# Refining a helical minibinder against a DinB family protein

The target is a DinB family protein from Bacillaceae.

Target sequence: MDAMSFILLNFEEVRRRSIKVWMSIPQDRLDWRPDPEAMSCREMIHHVLEGEYLYHQMLEKPLNLSLTEEDNPYKLKTFSSVEEALKFAQPYREKFIEFLGILNENQLTEVKIDRSEMGYIRELGDMLLRVAYHESVHTGQLLDYLRTAKIPCPLIWD

The site was a mostly helical surface, and the starting design was a 93-residue minibinder that met it with helices 1 and 3.

Starting design: SKEEEEAAIRAALDEEKQAIFDEEGEITDELKKDKNNEALRERARAMIAELKAFLKAAQKRKRETESKFTKVLLRVLIAALEFMIMMLKKALK

Computed backbone of the complex, before any changes:
Amino acid sequence: MDAMSFILLNFEEVRRRSIKVWMSIPQDRLDWRPDPEAMSCREMIHHVLEGEYLYHQMLEKPLNLSLTEEDNPYKLKTFSSVEEALKFAQPYREKFIEFLGILNENQLTEVKIDRSEMGYIRELGDMLLRVAYHESVHTGQLLDYLRTAKIPCPLIWD
Amino acid sequence: SKEEEEAAIRAALDEEKQAIFDEEGEITDELKKDKNNEALRERARAMIAELKAFLKAAQKRKRETESKFTKVLLRVLIAALEFMIMMLKKALK
């Protein structure tokens, strides 16, 4: 099993676990937040889905191509339910998986993602691990939200 | 060419996937309006059984193929099938 197979497996397993958590949130608790400055459950789900899309756009940008500003499809979107959010995200998730599937192992260390304006330059493989890590951090935050709000937490370790 | 062949395979899979999504959406939307409609519930259960069979076949093909391209398309298809099964099961609950 090569490095890309493990990266793909990680994205699949993180999303499977995230979906278990997201689907456990009662419809009438989607706007719950632990304090006024925190994201709500709805906002955090939106943030994770949008984040994957934005990371994908950044990582697929080939050298010397200008970004076409396509309207960010998430920018003004508010999801009425987790089901709506997942249906909306499905084509963007599929394109991301397809992008991952055409990468070869050499690109993971040879391609550099230049984020100098944010203070870093990272290898493509490092950035891909960051995308899955970002979702995992928020899944952990949502598990803590559920506990704090006294919503039964799903089992995610299977 | 190999590129043209791969594009045709992708297009055929995308078209089939969209047809299945359209049918799943139709059933779930109608069940929201009439949850206890037994004909709709039978359609949903039948579709779940069909999707599970497709899922099993896609998983088997993914294990057996050596084509990186085909594995990617099957990963996408499997994720879509799992999502549609989940939505149908929720609509029946």

On the target, the site ran from E83 to I102 and into the loop at L103 and N104, flanked by L8, E12, I19 and M23. All structures and binding effects here were computed rather than measured, and may be mistaken. Each mutant was made from, and compared with, the baseline, meaning the best design up to that point. Mutations always refer to the binder.

## Helix 1 and the middle of helix 3

The first mutant combined F21V and E24L in helix 1, where F21 had rested against target Q90 and E24 had formed a salt bridge with target K87. It ranked worse, and no reliable binding pose emerged. Losing the ring, the charge or both may have weakened this edge of the interface.

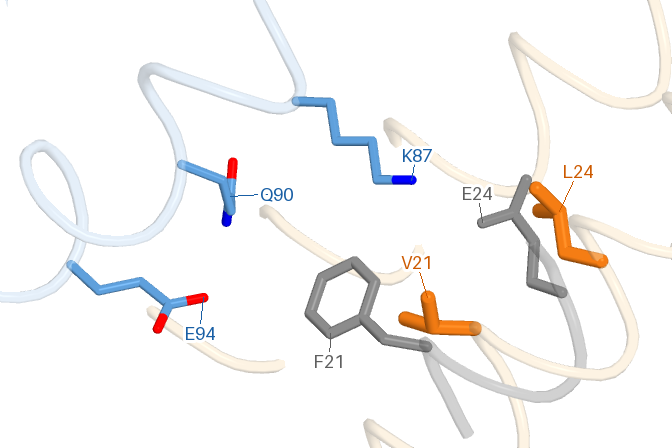
F21V and E24L near target K87, Q90 and E94, with old side chains in gray, new ones in orange and target residues in blue. Throughout, dashed lines are the polar contacts of just the one model drawn; the text counts only contacts that most of the models share.

V72T altered a helix 3 valine that lay against target E98 and G101. Predicted affinity was essentially unchanged, so the starting design stayed the baseline. Threonine, nearly the same shape as valine, kept both contacts, although binder F21 lost touch with target Q90.

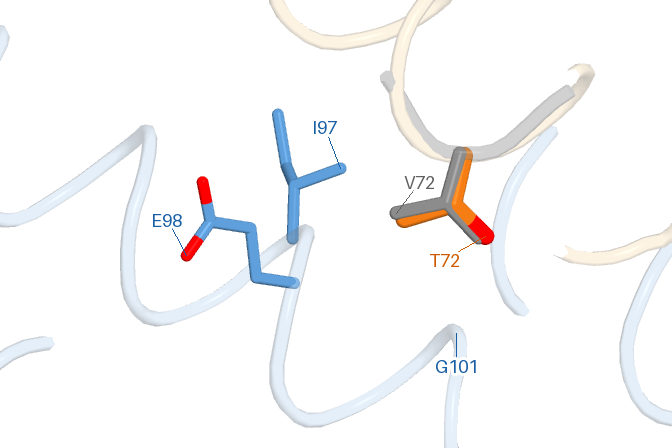
V72T beside target I97, E98 and G101.

Q18A, A79L and A80Y came together. Q18, in helix 1, had no lasting target contact. In helix 3, A79 grazed target Q90, and A80 grazed target Q90 and E94. The predicted effect was positive, and this mutant became the baseline. L79 packed against target R93 and E94, Y80 met target E94, and A18 stayed clear. Binder K68 gained hydrogen bonds to target N104 and the I102 backbone, while a few packing contacts elsewhere lapsed. The larger side chains plausibly filled space that alanine had left empty, though no single mutation could be credited.

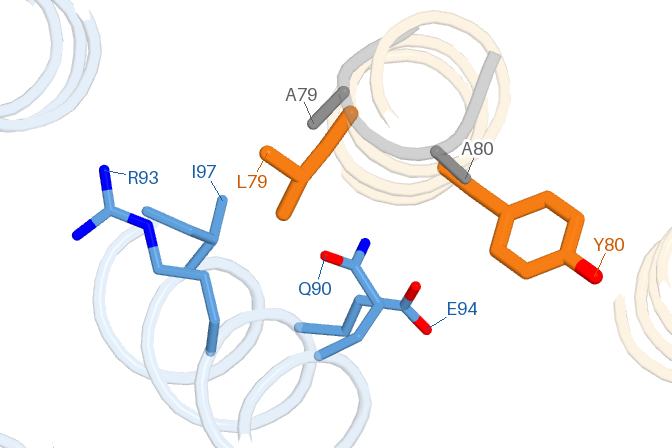
A79L and A80Y with target Q90, R93, E94 and I97.

E82K reversed the charge of a helix 3 residue that made no persistent contact with the target. Predicted affinity increased, and K82 was carried forward. The lysine did not engage the target either, and binder Y80 lost its packing on target E94, so contacts did not explain the gain. A more positive binder might suit this glutamate-rich site.

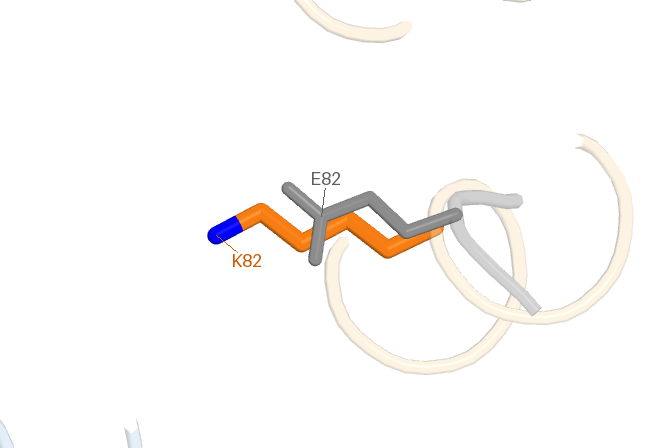
E82K, with no target residue near enough to draw.

## Helix 3 and its neighboring contacts

F83Y was paired with K90Q. Binder F83 had packed against target L86, K87 and Q90, and binder K90 against target M23 and E83. The mutant ranked far worse. The tyrosine lost target K87, and the glutamine lost target M23. Burying a hydroxyl beside a leucine can be costly, but the removal of the lysine could also have contributed.

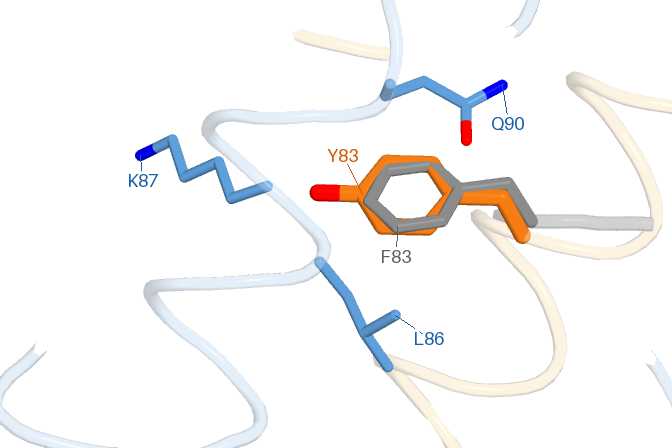
F83Y among target L86, K87 and Q90.

L79Y replaced the leucine that by now sat against target R93, E94 and I97. Predicted affinity decreased. Tyrosine kept target R93 and I97 but traded E94 for Q90, which binder Y80 also reached. A rigid ring probably fitted less well than leucine between the isoleucine and the hydrocarbon stems of the charged residues.

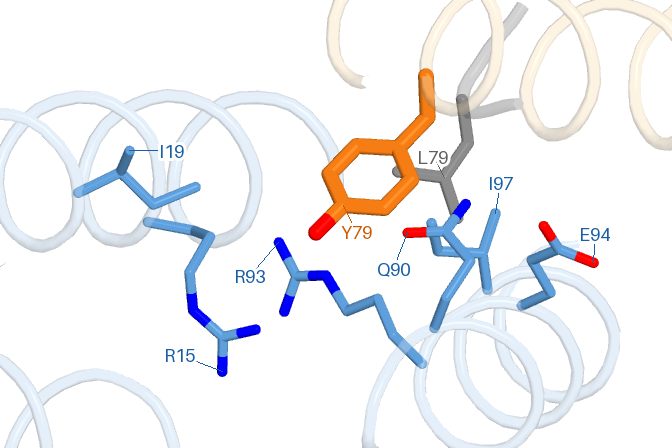
L79Y with target residues including Q90, R93, E94 and I97.

The next mutant carried L79M and F83V, changing both the leucine on target R93, E94 and I97 and the phenylalanine on target L86, K87 and Q90. Its predicted effect was negative. Methionine preserved the leucine's contacts, whereas valine only brushed target Q90. Some packing appeared nearby, but binder K68 lost its hydrogen bonds to target I102 and N104. The missing ring was the likelier cause, though the mutations were not separated here.

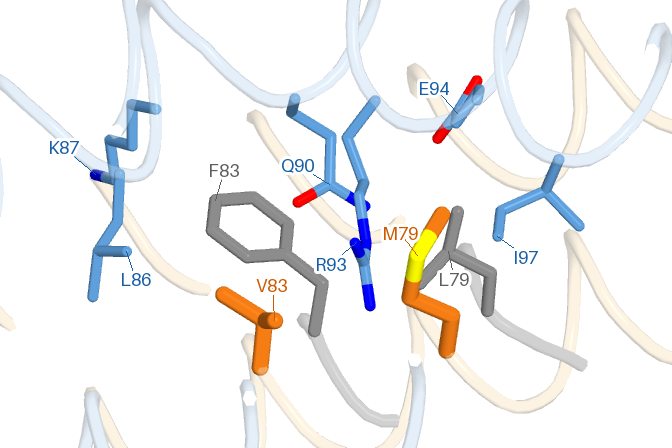
L79M and F83V facing target L86, K87, Q90, R93, E94 and I97.

K17D and L79N changed a helix 1 lysine that formed a salt bridge with target E94, along with the leucine touching that same glutamate and target R93 and I97. Predicted affinity fell sharply, and the binder had no dependable pose. Aspartate would face a like charge, and asparagine would put a polar group into a hydrophobic contact. Either could have been responsible.

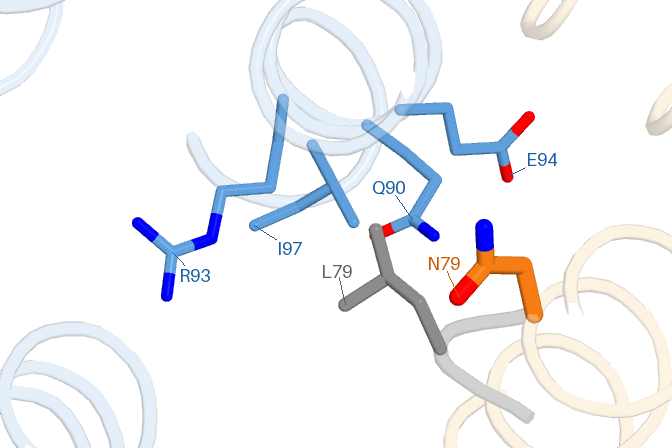
L79N laid onto the earlier design's pose, near target Q90, R93, E94 and I97.

F83I, on its own, exchanged the ring lying on target L86, K87 and Q90 for a branched aliphatic side chain. This mutant ranked much worse. The binder shifted, leaving the isoleucine against target E83. Binder K68 lost hydrogen bonds to target I102 and N104, and L79 lost target E94. Hydrophobicity alone was apparently insufficient, and the ring's broad shape may have helped position the helix.

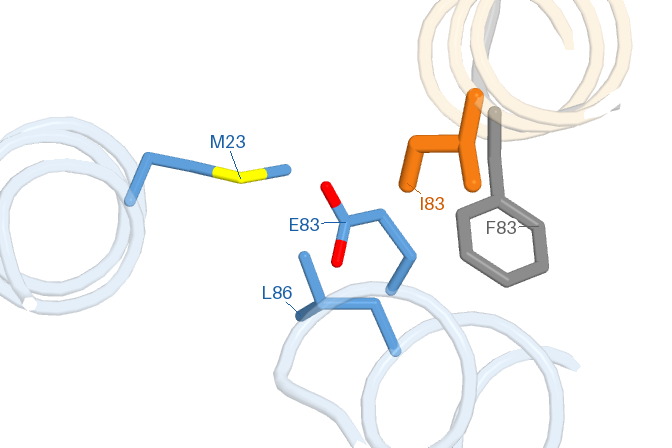
F83I near target M23, E83 and L86, with the old binder laid onto the new pose.

K17Q, K68F and L79M were tested together. K17 had paired with target E94, and L79 had packed on target R93, E94 and I97. K68, early in helix 3, had lain against target I102 and hydrogen-bonded to target N104 and the backbone of I102 and L103. The predicted effect was strongly negative, with no convincing pose. Phenylalanine cannot donate those hydrogen bonds and glutamine cannot form a salt bridge, so both were suspects. Methionine had at least kept its contacts before.

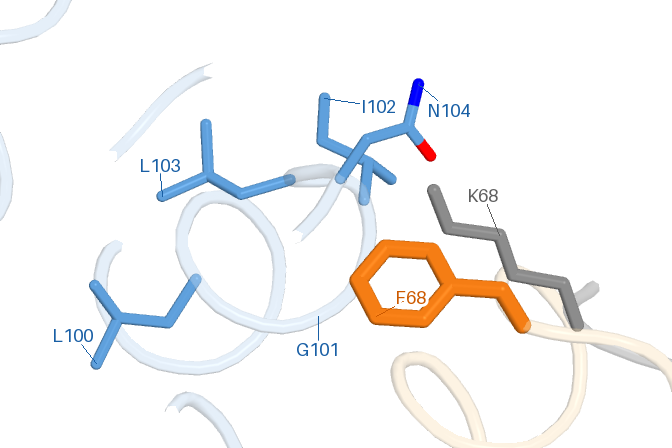
K68F laid onto the earlier design's pose, beside target G101, I102, L103 and N104.

F83A trimmed the side chain on target L86, K87 and Q90 to a methyl group. Predicted affinity decreased steeply, and no trustworthy pose remained. Together with F83I, this single mutation suggested that the ring was an anchor. The E82K mutant remained the baseline.

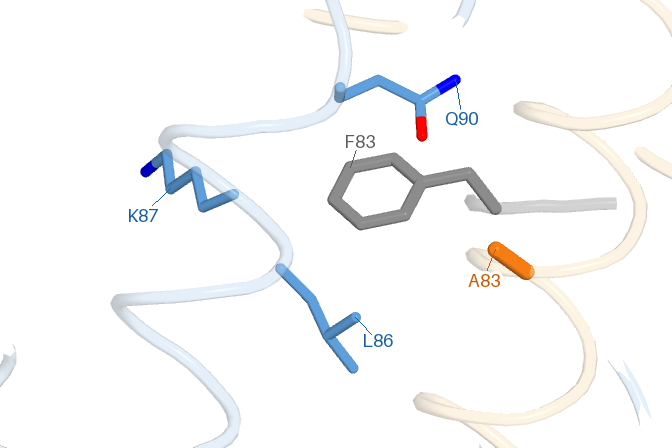
F83A laid onto the earlier design's pose, opposite target L86, K87 and Q90.

## The rim of the interface

F21Y was combined with V72T. F21 no longer touched the target consistently, while V72 still rested on target E98 and G101. The pair ranked better and became the baseline. Y21 lightly touched target K87, and T72 kept valine's packing while adding a hydrogen bond to the target G101 backbone. V72T alone had been neutral in the starting design, so the gain could have come from the tyrosine, or from threonine's hydroxyl finding a partner in this new context.

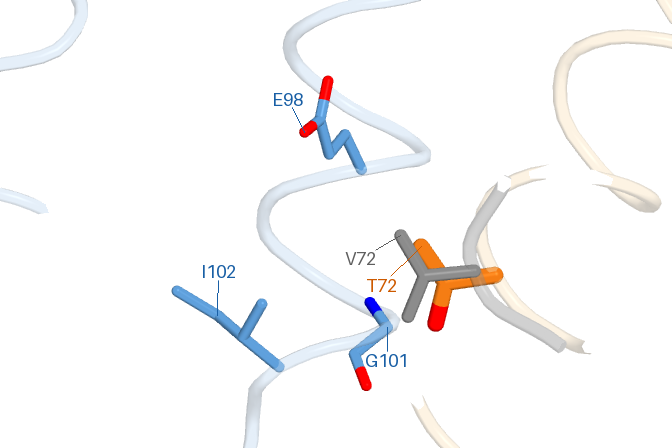
V72T beside target E98, G101 and I102.

T70I changed a helix 3 threonine with no regular target contact. The predicted effect was neutral, and the baseline was retained. Isoleucine made no steady contact either, so its extra hydrophobic surface presumably had nothing on the target to cover.

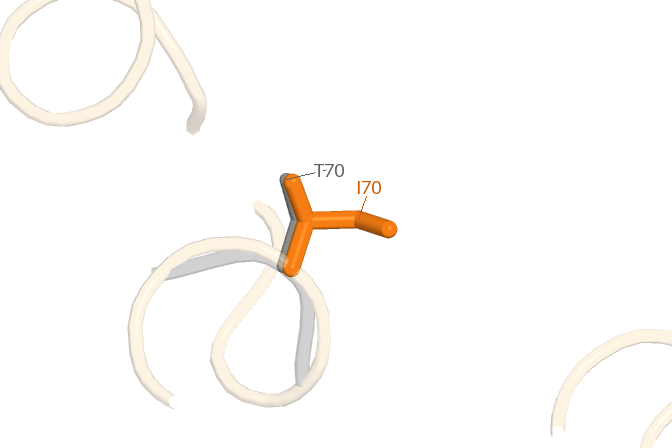
T70I, with no target residue close enough to show.

R10A, E24R and K68R altered the helix 1 salt bridges to target E98 and K87, respectively, and the lysine bonded to the target's I102–N104 stretch. The mutant ranked far worse. Neither A10 nor R24 held on to the target. R68 lost its packing on target I102 but kept the hydrogen bonds and added one to the target G101 backbone. The broken salt bridges were a plausible cause, especially as R24 could repel target K87, but the arginine at 68 could not be ruled out.

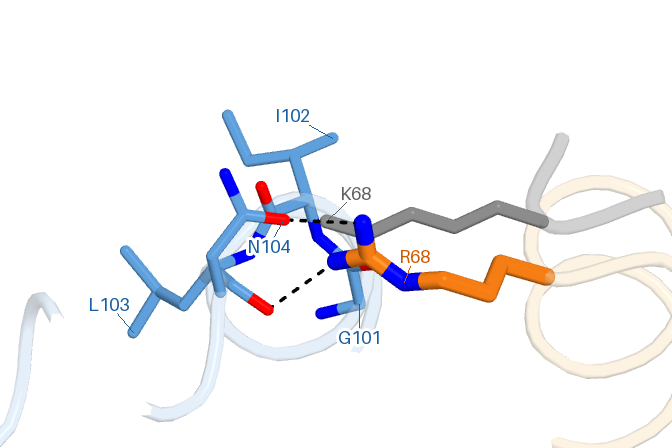
K68R with target G101, I102, L103 and N104.

F54K accompanied K90S. F54, in helix 2, had no stable target contact, while binder K90 packed against target E83 and formed a salt bridge with it. Predicted affinity increased, and both mutations were kept. S90 hydrogen-bonded to target E83, K54 stayed off the target, and binder M86 moved its packing from target M23 to L86. That salt bridge thus seemed dispensable. The gain might have reflected a closer fit with serine or an indirect effect of K54.

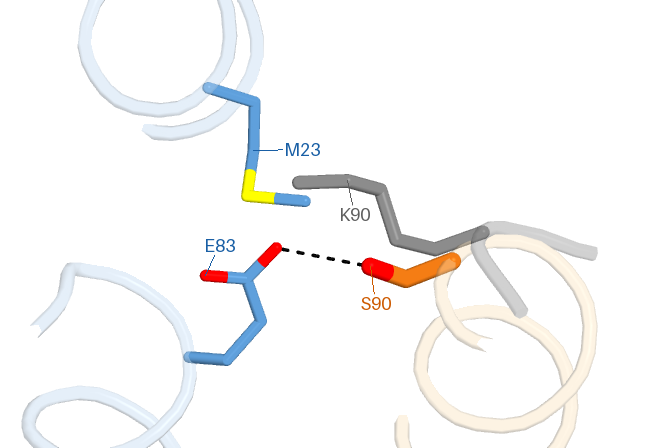
K90S near target M23 and E83.

Y80A restored the original alanine where tyrosine now only skimmed target Q90 and E94. The mutant ranked better and became the baseline. Alanine made the same faint contacts, but binder Y21 now hydrogen-bonded to target Q90 and E94 and packed against E94. Removing one ring probably made room for the other. In hindsight, A79L was the likeliest contributor to the earlier gain from Q18A, A79L and A80Y, although it was never tested alone.

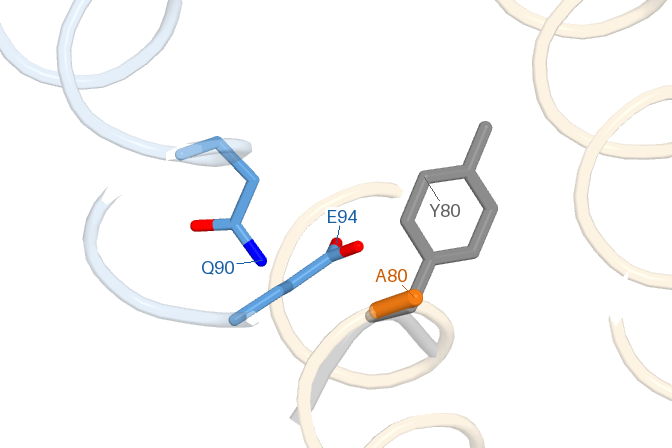
Y80A beside target Q90 and E94.

## The whole interface

That last mutant was the best overall. It carried Q18A, F21Y, F54K, V72T, A79L, E82K and K90S, ranked far better than the starting design, and had a confidently predicted interface.

Final design: SKEEEEAAIRAALDEEKAAIYDEEGEITDELKKDKNNEALRERARAMIAELKAKLKAAQKRKRETESKFTKTLLRVLILALKFMIMMLKSALK

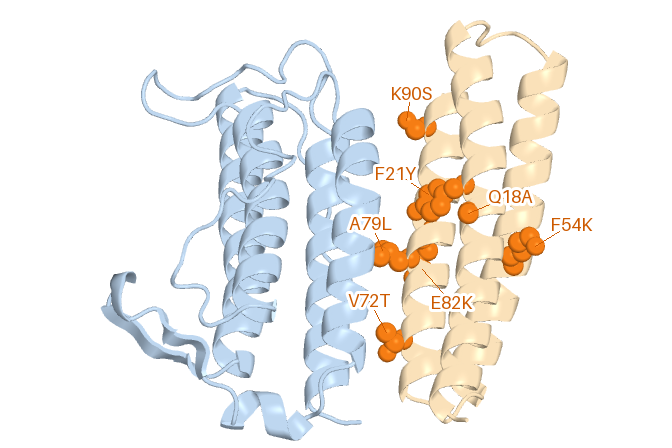
The final complex, with the target in pale blue, the binder in pale orange and side chains that differ from the start as orange spheres.

The predictions favored a hydrophobic center on binder helix 3: phenylalanine at 83 against target L86, K87 and Q90, and leucine at 79 against target R93, E94 and I97. Binder V76, M86 and M87 extended this surface but were never varied.

Around it, the favored design placed binder R10, K17 and R75 opposite target E98, E94 and E12, respectively. Hydrogen bonds ran from binder K68 to target I102–N104, Y21 to target Q90 and E94, T72 to target G101, and S90 to target E83. The evidence for these polar positions was less direct, since most came from combined mutations and R75 went untested. Lysine was preferred over glutamate at binder position 82.

The predictions argued against a smaller or aliphatic residue at binder position 83, tyrosine at 79, and a bulky residue at 80 alongside Y21. They also suggested caution about breaking helix 1's salt bridges or removing the hydrogen-bond donor at 68.